# Fitting an antibody Fv to ribosomal protein bS16

The surface this antibody covers on bS16, a protein of the bacterial small ribosomal subunit, runs from an arginine-rich loop, across a few strands and a second loop, to a helical patch. All structures and binding outcomes here are predictions, with no experiments behind them.

Target sequence: MVVLRMKRMGRIRRPFYRISAMDKRSPRDGRVIEALGWFDPITTDPEKTINLKAGRIHYWLSVGAQPSETVAALFKKNGIDPKPGPHHAELVDSDKPVSMESAAE

Starting Fv: VH: EVQLQQSGAEVVRSGASVKLSCTASGFTSNNILMHWVKQRPEKGLEWIGWIWPNNLKIYVPKFQGKATMTADTSSNTAYLQLSSLTSEDTAVYYCNAEARQNGEDFLYWGQGTLVTVSA VL: DIVMTQSQKFMSTSVGDRVSITCKASQNIGSNLAWYQQKPGQSPKLMIYSASTRYTGVPDRFTGSGSGTDFTLTISNMQSEDLADYFCQQYYEEPFTFGAGTKLELK

In silico complex, binder last:
Amino acid sequence: MVVLRMKRMGRIRRPFYRISAMDKRSPRDGRVIEALGWFDPITTDPEKTINLKAGRIHYWLSVGAQPSETVAALFKKNGIDPKPGPHHAELVDSDKPVSMESAAE
Amino acid sequence: EVQLQQSGAEVVRSGASVKLSCTASGFTSNNILMHWVKQRPEKGLEWIGWIWPNNLKIYVPKFQGKATMTADTSSNTAYLQLSSLTSEDTAVYYCNAEARQNGEDFLYWGQGTLVTVSA
Amino acid sequence: DIVMTQSQKFMSTSVGDRVSITCKASQNIGSNLAWYQQKPGQSPKLMIYSASTRYTGVPDRFTGSGSGTDFTLTISNMQSEDLADYFCQQYYEEPFTFGAGTKLELK
């Protein structure tokens, strides 16, 4: 069973969270399957507060991955329906990561 | 003059509820990650969770239902409500904030609020 | 939950001594460990983070060491203002758990 979780990667006084698809087995044996984005709660740059790979998130939700309560709230606040289900399948390509080459306009 | 000011000590009856506050002042940004921590002499320090200004929050599972965190960005105040109080809720409750101030990252602690639950 | 164990509940010491306080994690936490000092009636103060990095304003007589599961806070040339409770905390995974504390007392 795959879960979508948020894990603190920053040191104390410098919070930084990674959002990942993970295997729900024992926490000792848990593995990150895929990075889905990040959240920086104390940055003063609004463009650097959050980054979500929406298409990949939709894929995992389409196959029944379960977001944690906090990740679900984060998704909802950013326009992603947190309820798992097949309705996400048509959205898998809707928000591809912007590369620097692609972002040239 | 950055500080976290917590509300005063509370003596409350078993079964009641109490709402504690933590007001941030002197910060240049509203992006403050506010944590709540419970301290009992025999049980030490316990992390309750954190709240972010848009009410994004994480609770430790044992505190879900016991504790409710909310935030009011207009007053830079975070709240911790404790419900159905028992003697195990008698503790000092701290807020602490992780925040960027003048390009640097800091950890600030409030002074703590003693909650005493009486029969 | 990751259990943080401080096996020494009390330590007797004297001004000028070298004191070592230990903390053991129930699983590998890398260097995701902080040390706090707490004096009576005061909130905790961050002393060390990332296992060995001193927080701003902390005297260099405070030294953190270790990684993985075994960590040590060492106070060289112990001063009277260093008499306090010392707690470790892991921040590797939530819930961010604390050790039970080690209280330094005068002999």
């Amino acid at each position: 069973m795959v879960v979508l979780r948020m894990k603190r990667m920053g040191r104390i006084r410098r919070p930084f969270y990674r959002i990942s698809a993970m295997d729900k087995r024992s926490p000792r044996d848990g593995r990150v399957i895929e990075a889905l984005g990040w959240f920086d709660p104390i940055t003063t740059d609004p463009e650097k507060t959050i980054n979500l790979k929406a298409g990949r998130i939709h894929y995992w939700l389409s196959v029944g991955a379960q977001p944690s309560e906090t990740v679900a709230a984060l998704f909802k606040k950013n326009g992603i329906d947190p309820k798992p289900g097949p309705h996400h399948a048509e959205l898998v390509d809707s928000d591809k990561p912007v590369s620097m080459e692609s972002a040239a306009e | 003059e950055v500080q976290l000011q917590q509300s005063g000590a509370e003596v409350v009856r078993s079964g009641a509820s109490v709402k504690l506050s933590c007001t941030a002042s002197g910060f240049t940004s509203n992006n403050i990650l506010m944590h709540w921590v419970k301290q009992r002499p025999e049980k030490g320090l316990e992390w309750i969770g954190w709240i972010w200004p848009n009410n994004l929050k994480i609770y430790v599972p044992k505190f879900q239902g016991k504790a409710t965190m909310t935030a009011d960005t207009s007053s830079n105040t975070a709240y911790l409500q404790l419900s159905s109080l028992t003697s195990e809720d008698t503790a000092v409750y701290y807020c602490n904030a992780e925040a960027r101030q003048n390009g640097e990252d800091f950890l600030y602690w409030g002074q703590g609020t003693l909650v005493t639950v009486s029969a | 939950d990751i259990v943080m164990t401080q096996s020494q509940k009390f330590m007797s010491t004297s001004v000028g001594d070298r004191v070592s306080i230990t903390c053991k994690a129930s699983q590998n936490i890398g260097s995701n460990l902080a040390w706090y000092q707490q004096k009576p009636g005061q909130s905790p103060k961050l002393m060390i983070y990332s296992a060995s990095t001193r927080y701003t304003g902390v005297p260099d007589r405070f030294t953190g060491s270790g990684s993985g599961t075994d960590f040590t806070l060492t106070i060289s040339n112990m001063q009277s203002e260093d008499l306090a409770d010392y707690f470790c905390q892991q921040y590797y995974e939530e819930p961010f758990t604390f050790g039970a504390g080690t209280k330094l007392e005068l002999k």

Antibody residues are labelled HC (heavy chain) or LC (light chain), and unlabelled residues belong to the target. Numbering is sequential along each chain. Each variant is built on the running best and compared with it.

## 1. HC I58L

HC I58, in CDR-H2, rests against T70. Swapping it for leucine makes predicted binding stronger. Leucine keeps that contact, and HC W50 now reaches T70 too, so the different branching may let its neighbor settle closer. This becomes the running best.

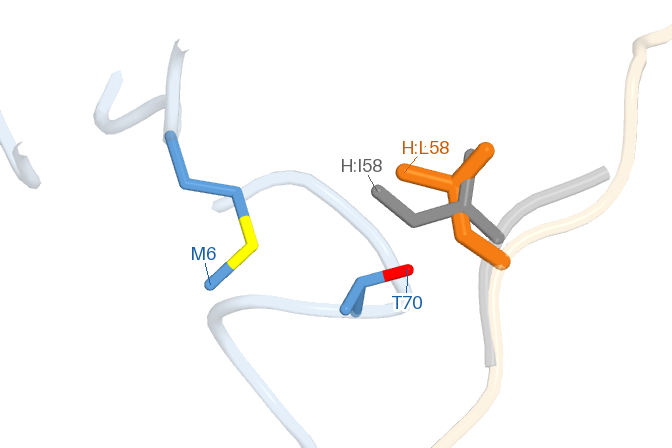
HC I58L beside target M6 and T70, with the old side chain gray, the new one orange and target residues blue. Only one of the repeated predictions is pictured each time, with dashes for its possible hydrogen bonds; some don't hold up in repeat predictions, and the text doesn't count them.

## 2. LC Y92W

LC Y92, in CDR-L3, grazes K7, R8 and D29. Following LC Y92W, modelled binding is essentially unaltered. Tryptophan only brushes K7 and D29, so the larger ring seems to find little to grip.

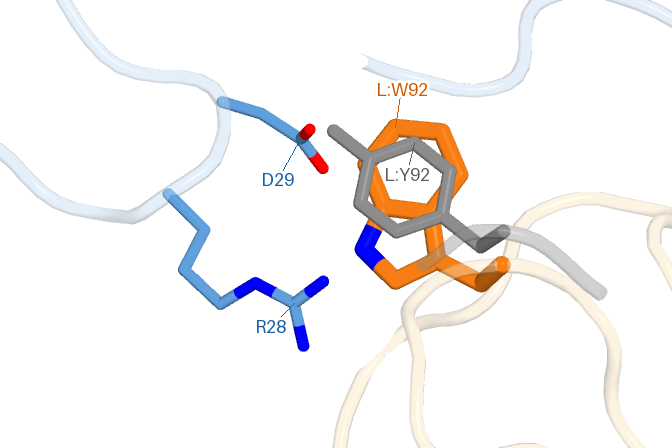
LC Y92W near target R28 and D29.

## 3. HC N54G

HC N54, in CDR-H2, lies against K77, hydrogen-bonds to it through the backbone, and also bonds to E101. Predicted binding with HC N54G holds. Glycine keeps only a faint touch on K77, suggesting that those bonds contribute little overall.

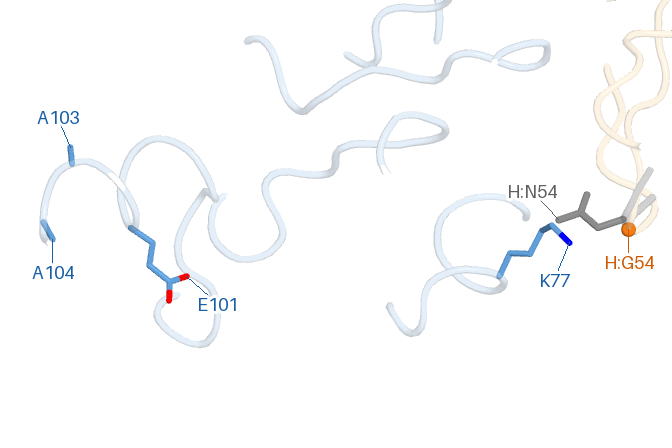
HC N54G with target K77 and E101.

## 4. HC R100I and HC L107Q

In CDR-H3, HC R100 contacts T44 and sits near the similarly charged R14, while HC L107 skims I12 and R13. Together, the mutations make predicted binding far weaker.

Isoleucine meets I42 and T44, and glutamine just reaches I12. However, HC E98 loses its hydrogen bond and packing with R13, and HC D105 leaves I42. Disturbing CDR-H3 probably outweighs any relief of repulsion, though neither mutation can be blamed individually.

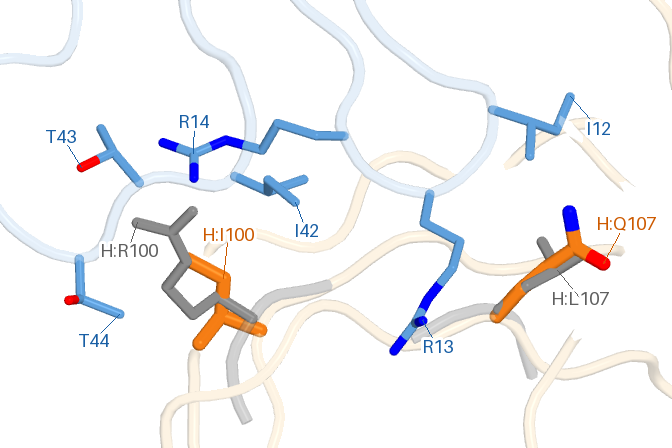
HC R100I and HC L107Q among target I12, R13, R14, I42 and T44.

## 5. LC Y55D

LC Y55, in CDR-L2, lies against R13. Following LC Y55D, computed binding is enhanced. Aspartate forms a salt bridge with R13, and a complementary charge apparently serves this arginine better than an aromatic ring does. The mutation joins HC I58L in the running best.

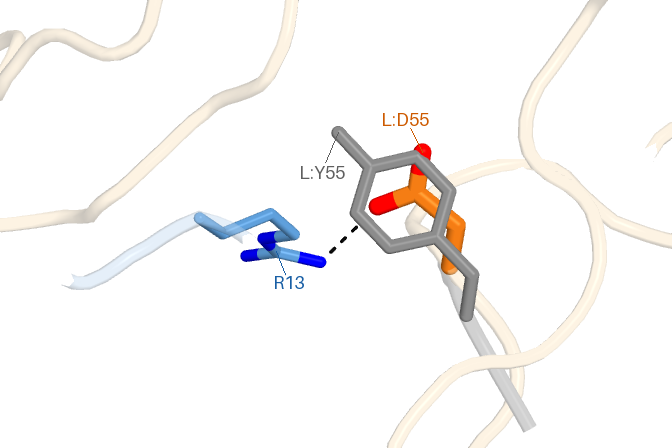
LC Y55D next to target R13.

## 6. LC Y91K

LC Y91, in CDR-L3, nestles against R11 and I12. Predicted binding with LC Y91K worsens sharply. Lysine keeps I12 but loses R11 and presses against R8. Placing a positive charge beside that arginine is the likely cost.

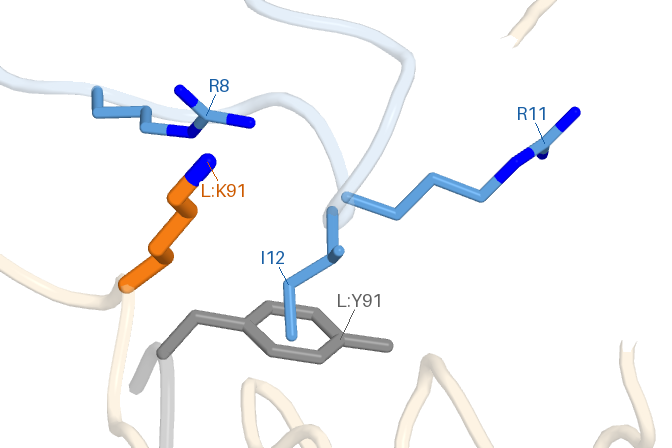
LC Y91K with target R8, R11 and I12.

## 7. HC N31R

HC N31, in CDR-H1, touches I42 and hydrogen-bonds to the T43 backbone. Arginine here makes modelled binding no different. It keeps the T43 bond and gives up I42, while reaching P46 and A104 and bonding to T49. The gains and the loss appear to cancel.

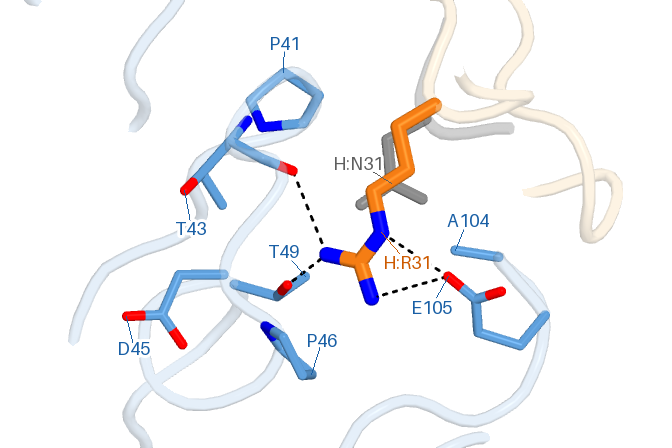
HC N31R near target T43, P46, T49 and A104.

## 8. HC D105Q

HC D105, in CDR-H3, contacts R13 and I42 and forms a salt bridge with R14. Following HC D105Q, predicted binding is greatly reduced. Glutamine touches R14 and I42 and bonds to R13 through its backbone, and LC Y92 gains a hydrogen bond to D29. The salt bridge is gone, however, which points to the negative charge as the valuable feature.

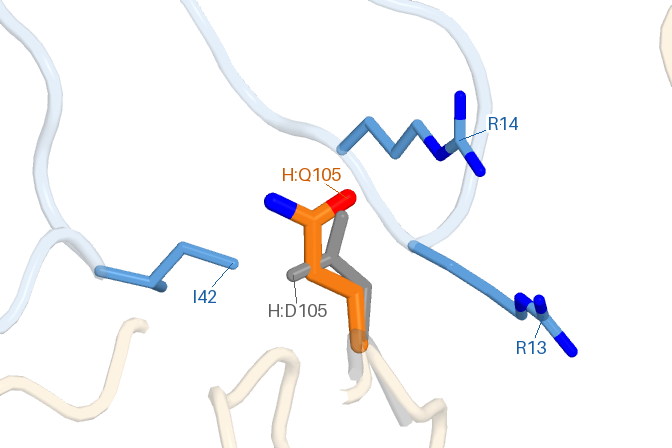
HC D105Q with target R13, R14 and I42.

## 9. HC N55I and HC L107F

HC N55, in CDR-H2, grazes K77, and HC L107 now rests on R13. Computed binding with the pair worsens.

Isoleucine remains peripheral, phenylalanine adds I12, and LC Y92 gains a backbone bond to K7. Meanwhile, HC W50 and HC K57 lose their hold on T70, and HC N54 stops packing against K77. A looser fit on the helical patch may be responsible, but either mutation could cause it.

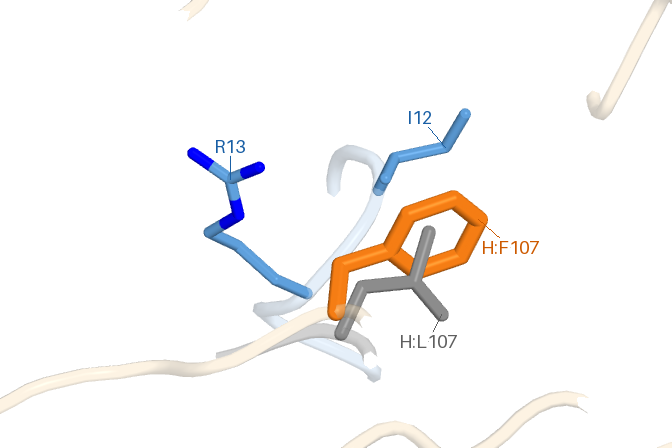
HC L107F beside target I12 and R13.

## 10. HC N31K

HC N31 still touches I42 and bonds to the T43 backbone. Lysine here makes predicted binding no different. It retains I42 and trades the T43 hydrogen bond for one to T49. As with arginine, this position seems able to exchange polar partners at little cost.

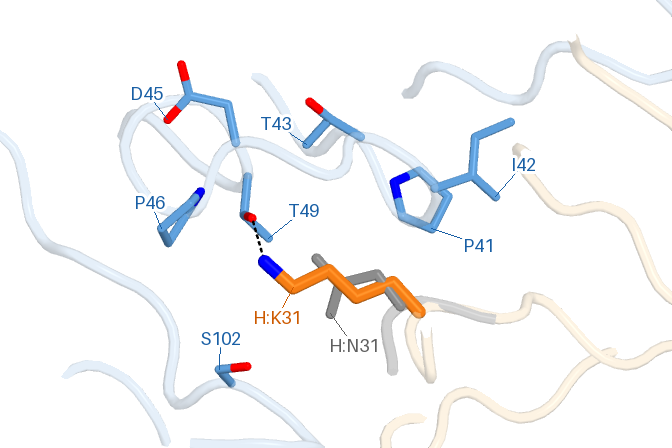
HC N31K near target I42, T43 and T49.

## 11. HC K57W

HC K57, in CDR-H2, hydrogen-bonds to T70 through its backbone. Following HC K57W, modelled binding is reduced. The bond survives, the ring meets E69, and LC Y92 gains a backbone bond to K7, while HC N54 loses its packing against K77. These contacts offer no clear explanation, though lysine may suit the acidic E69 better.

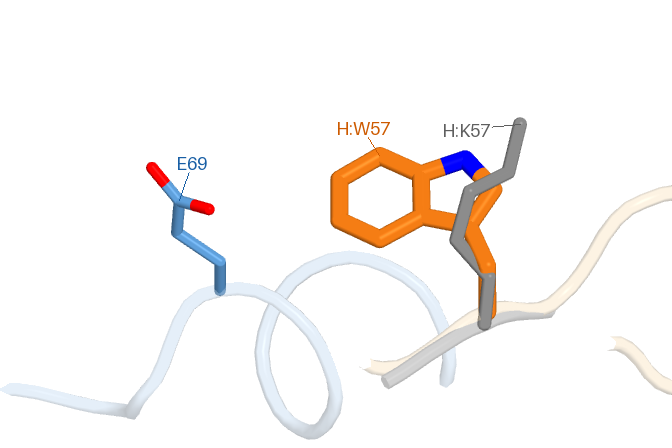
HC K57W beside target E69.

## 12. HC L33W and LC Y91L

HC L33, in CDR-H1, sits against P15 and P41, and LC Y91 against R11 and I12. Predicted binding with both mutations worsens greatly.

Tryptophan spreads onto R8, Y17 and I42, while leucine leaves R11 and I12 and only skims R8. LC E93 gains a salt bridge to K7, but HC N31 loses I42 and T43, and HC E98 loses its bond to the R13 backbone. Crowding by tryptophan and a gap left by leucine are both plausible causes.

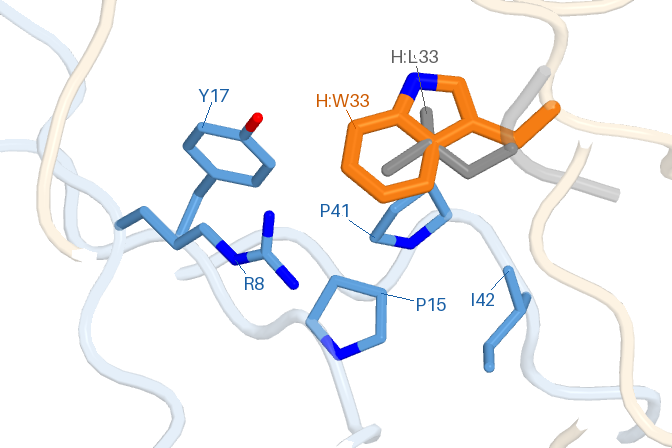
HC L33W among target R8, P15, Y17, P41 and I42.

## 13. LC E93Q

LC E93, in CDR-L3, lies near D29, another negative charge. Glutamine here makes computed binding no different. It has only glancing contact with R28 and D29, so any repulsion it removes is probably minor.

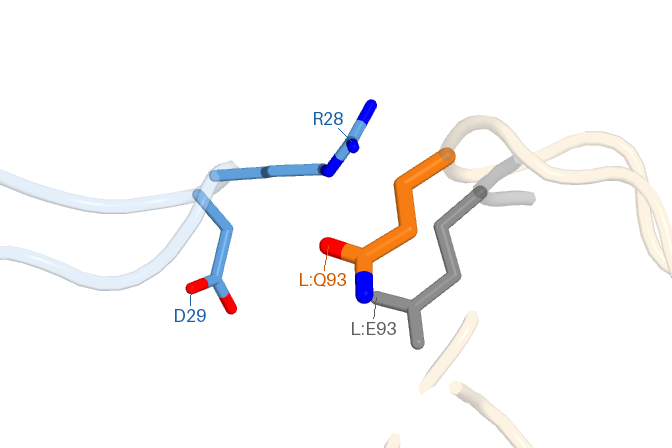
LC E93Q near target R28 and D29.

## 14. HC L58A and LC Y91D

HC L58 by now only grazes T70, while LC Y91 still rests on R11 and I12. Following the two mutations, predicted binding is enhanced.

Alanine stays in light contact with T70. Aspartate keeps R11 and I12 and adds a hydrogen bond to the I12 backbone. LC S31 and LC S50 gain contacts with R11, and HC L33 reaches Y17. An acid plausibly suits this basic loop, consistent with the lysine result, but neither mutation is tested alone. Both enter the running best.

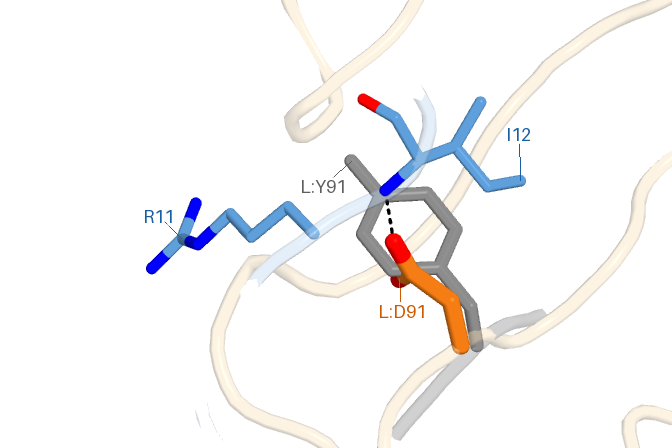
LC Y91D with target R11 and I12.

## 15. LC N32T

LC N32, in CDR-L1, brushes G10 and R11. Modelled binding with LC N32T holds. Threonine sits more firmly against R11, but LC S31 loses its hydrogen bond to that arginine, apparently an even trade. Asparagine stays.

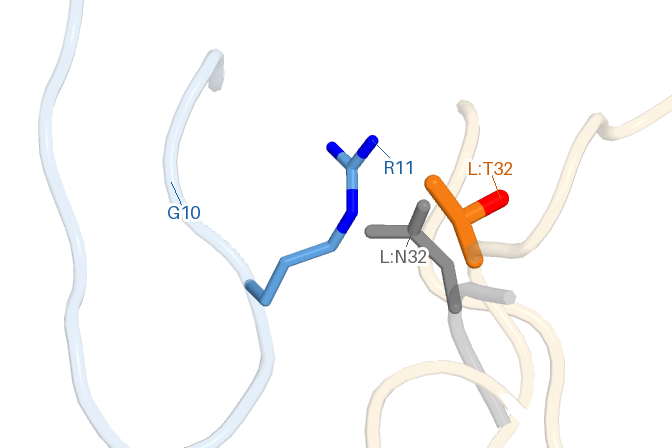
LC N32T beside target G10 and R11.

## 16. HC W52L and HC A58Y

HC W52, in CDR-H2, covers F39, P41 and T49 and hydrogen-bonds to the P41 backbone. HC A58 just reaches T70. Together, the mutations make predicted binding weaker.

Leucine keeps F39 and P41 but loses T49 and the hydrogen bond, and tyrosine gets no better hold on T70. HC L33 also leaves Y17 and P41, and HC R100 leaves T44. Losing the tryptophan is a likely cause, though the pairing prevents a firm attribution.

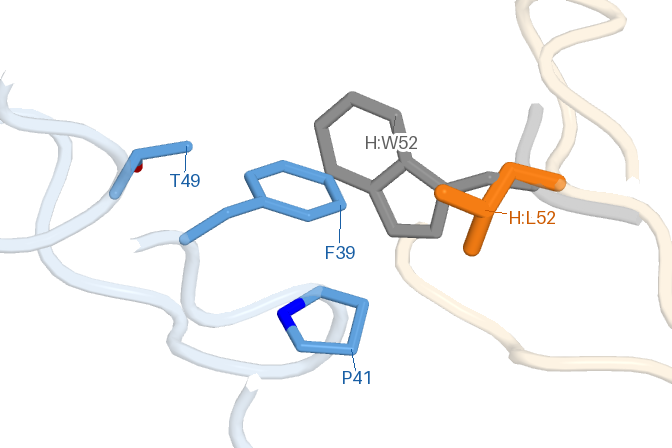
HC W52L with target F39, P41 and T49.

## What bS16 wants from a binder

The best design overall is variant 14, which differs from the start by HC I58A, LC Y55D and LC Y91D. It is predicted to bind far more strongly than the starting Fv, with a confidently modelled interface.

Final Fv: VH: EVQLQQSGAEVVRSGASVKLSCTASGFTSNNILMHWVKQRPEKGLEWIGWIWPNNLKAYVPKFQGKATMTADTSSNTAYLQLSSLTSEDTAVYYCNAEARQNGEDFLYWGQGTLVTVSA VL: DIVMTQSQKFMSTSVGDRVSITCKASQNIGSNLAWYQQKPGQSPKLMIYSASTRDTGVPDRFTGSGSGTDFTLTISNMQSEDLADYFCQQDYEEPFTFGAGTKLELK

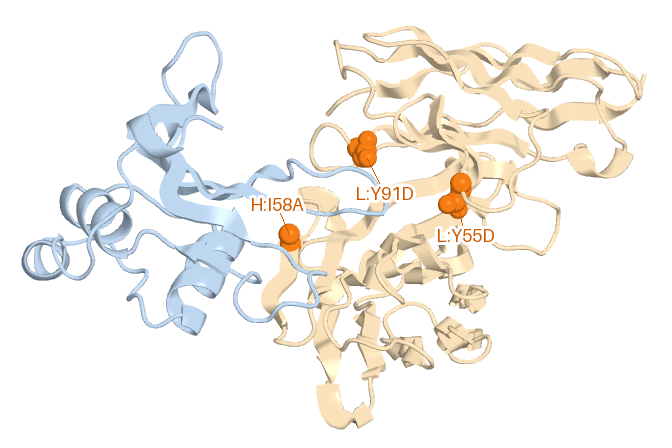
The final complex, with the target pale blue, the binder pale orange and side chains that differ from the start as orange spheres.

The predictions favor acidic side chains facing the arginine-rich loop. The clearest evidence is for LC D55 opposite R13 and HC D105 opposite R14. HC E98 pairs with R8, and LC D91, supported only as part of a double mutation, meets R11 and I12.

The rest of the modelled interface relies on aromatic and aliphatic side chains: HC W50 on M6, Y17 and T70, HC W52 on F39 and P41, HC L33 on P15, Y17 and P41, and HC L56 on F39 and the helical patch. Alanine appears sufficient at HC 58, and HC 31, HC 54, LC 32, LC 92 and LC 93 tolerate the substitutions tried.

The predictions argue against a positive charge at LC 91, neutralizing HC D105, or tryptophan at HC 57. They also suggest caution with added bulk or CDR-H3 changes that gain local contacts while pulling neighboring residues off the target.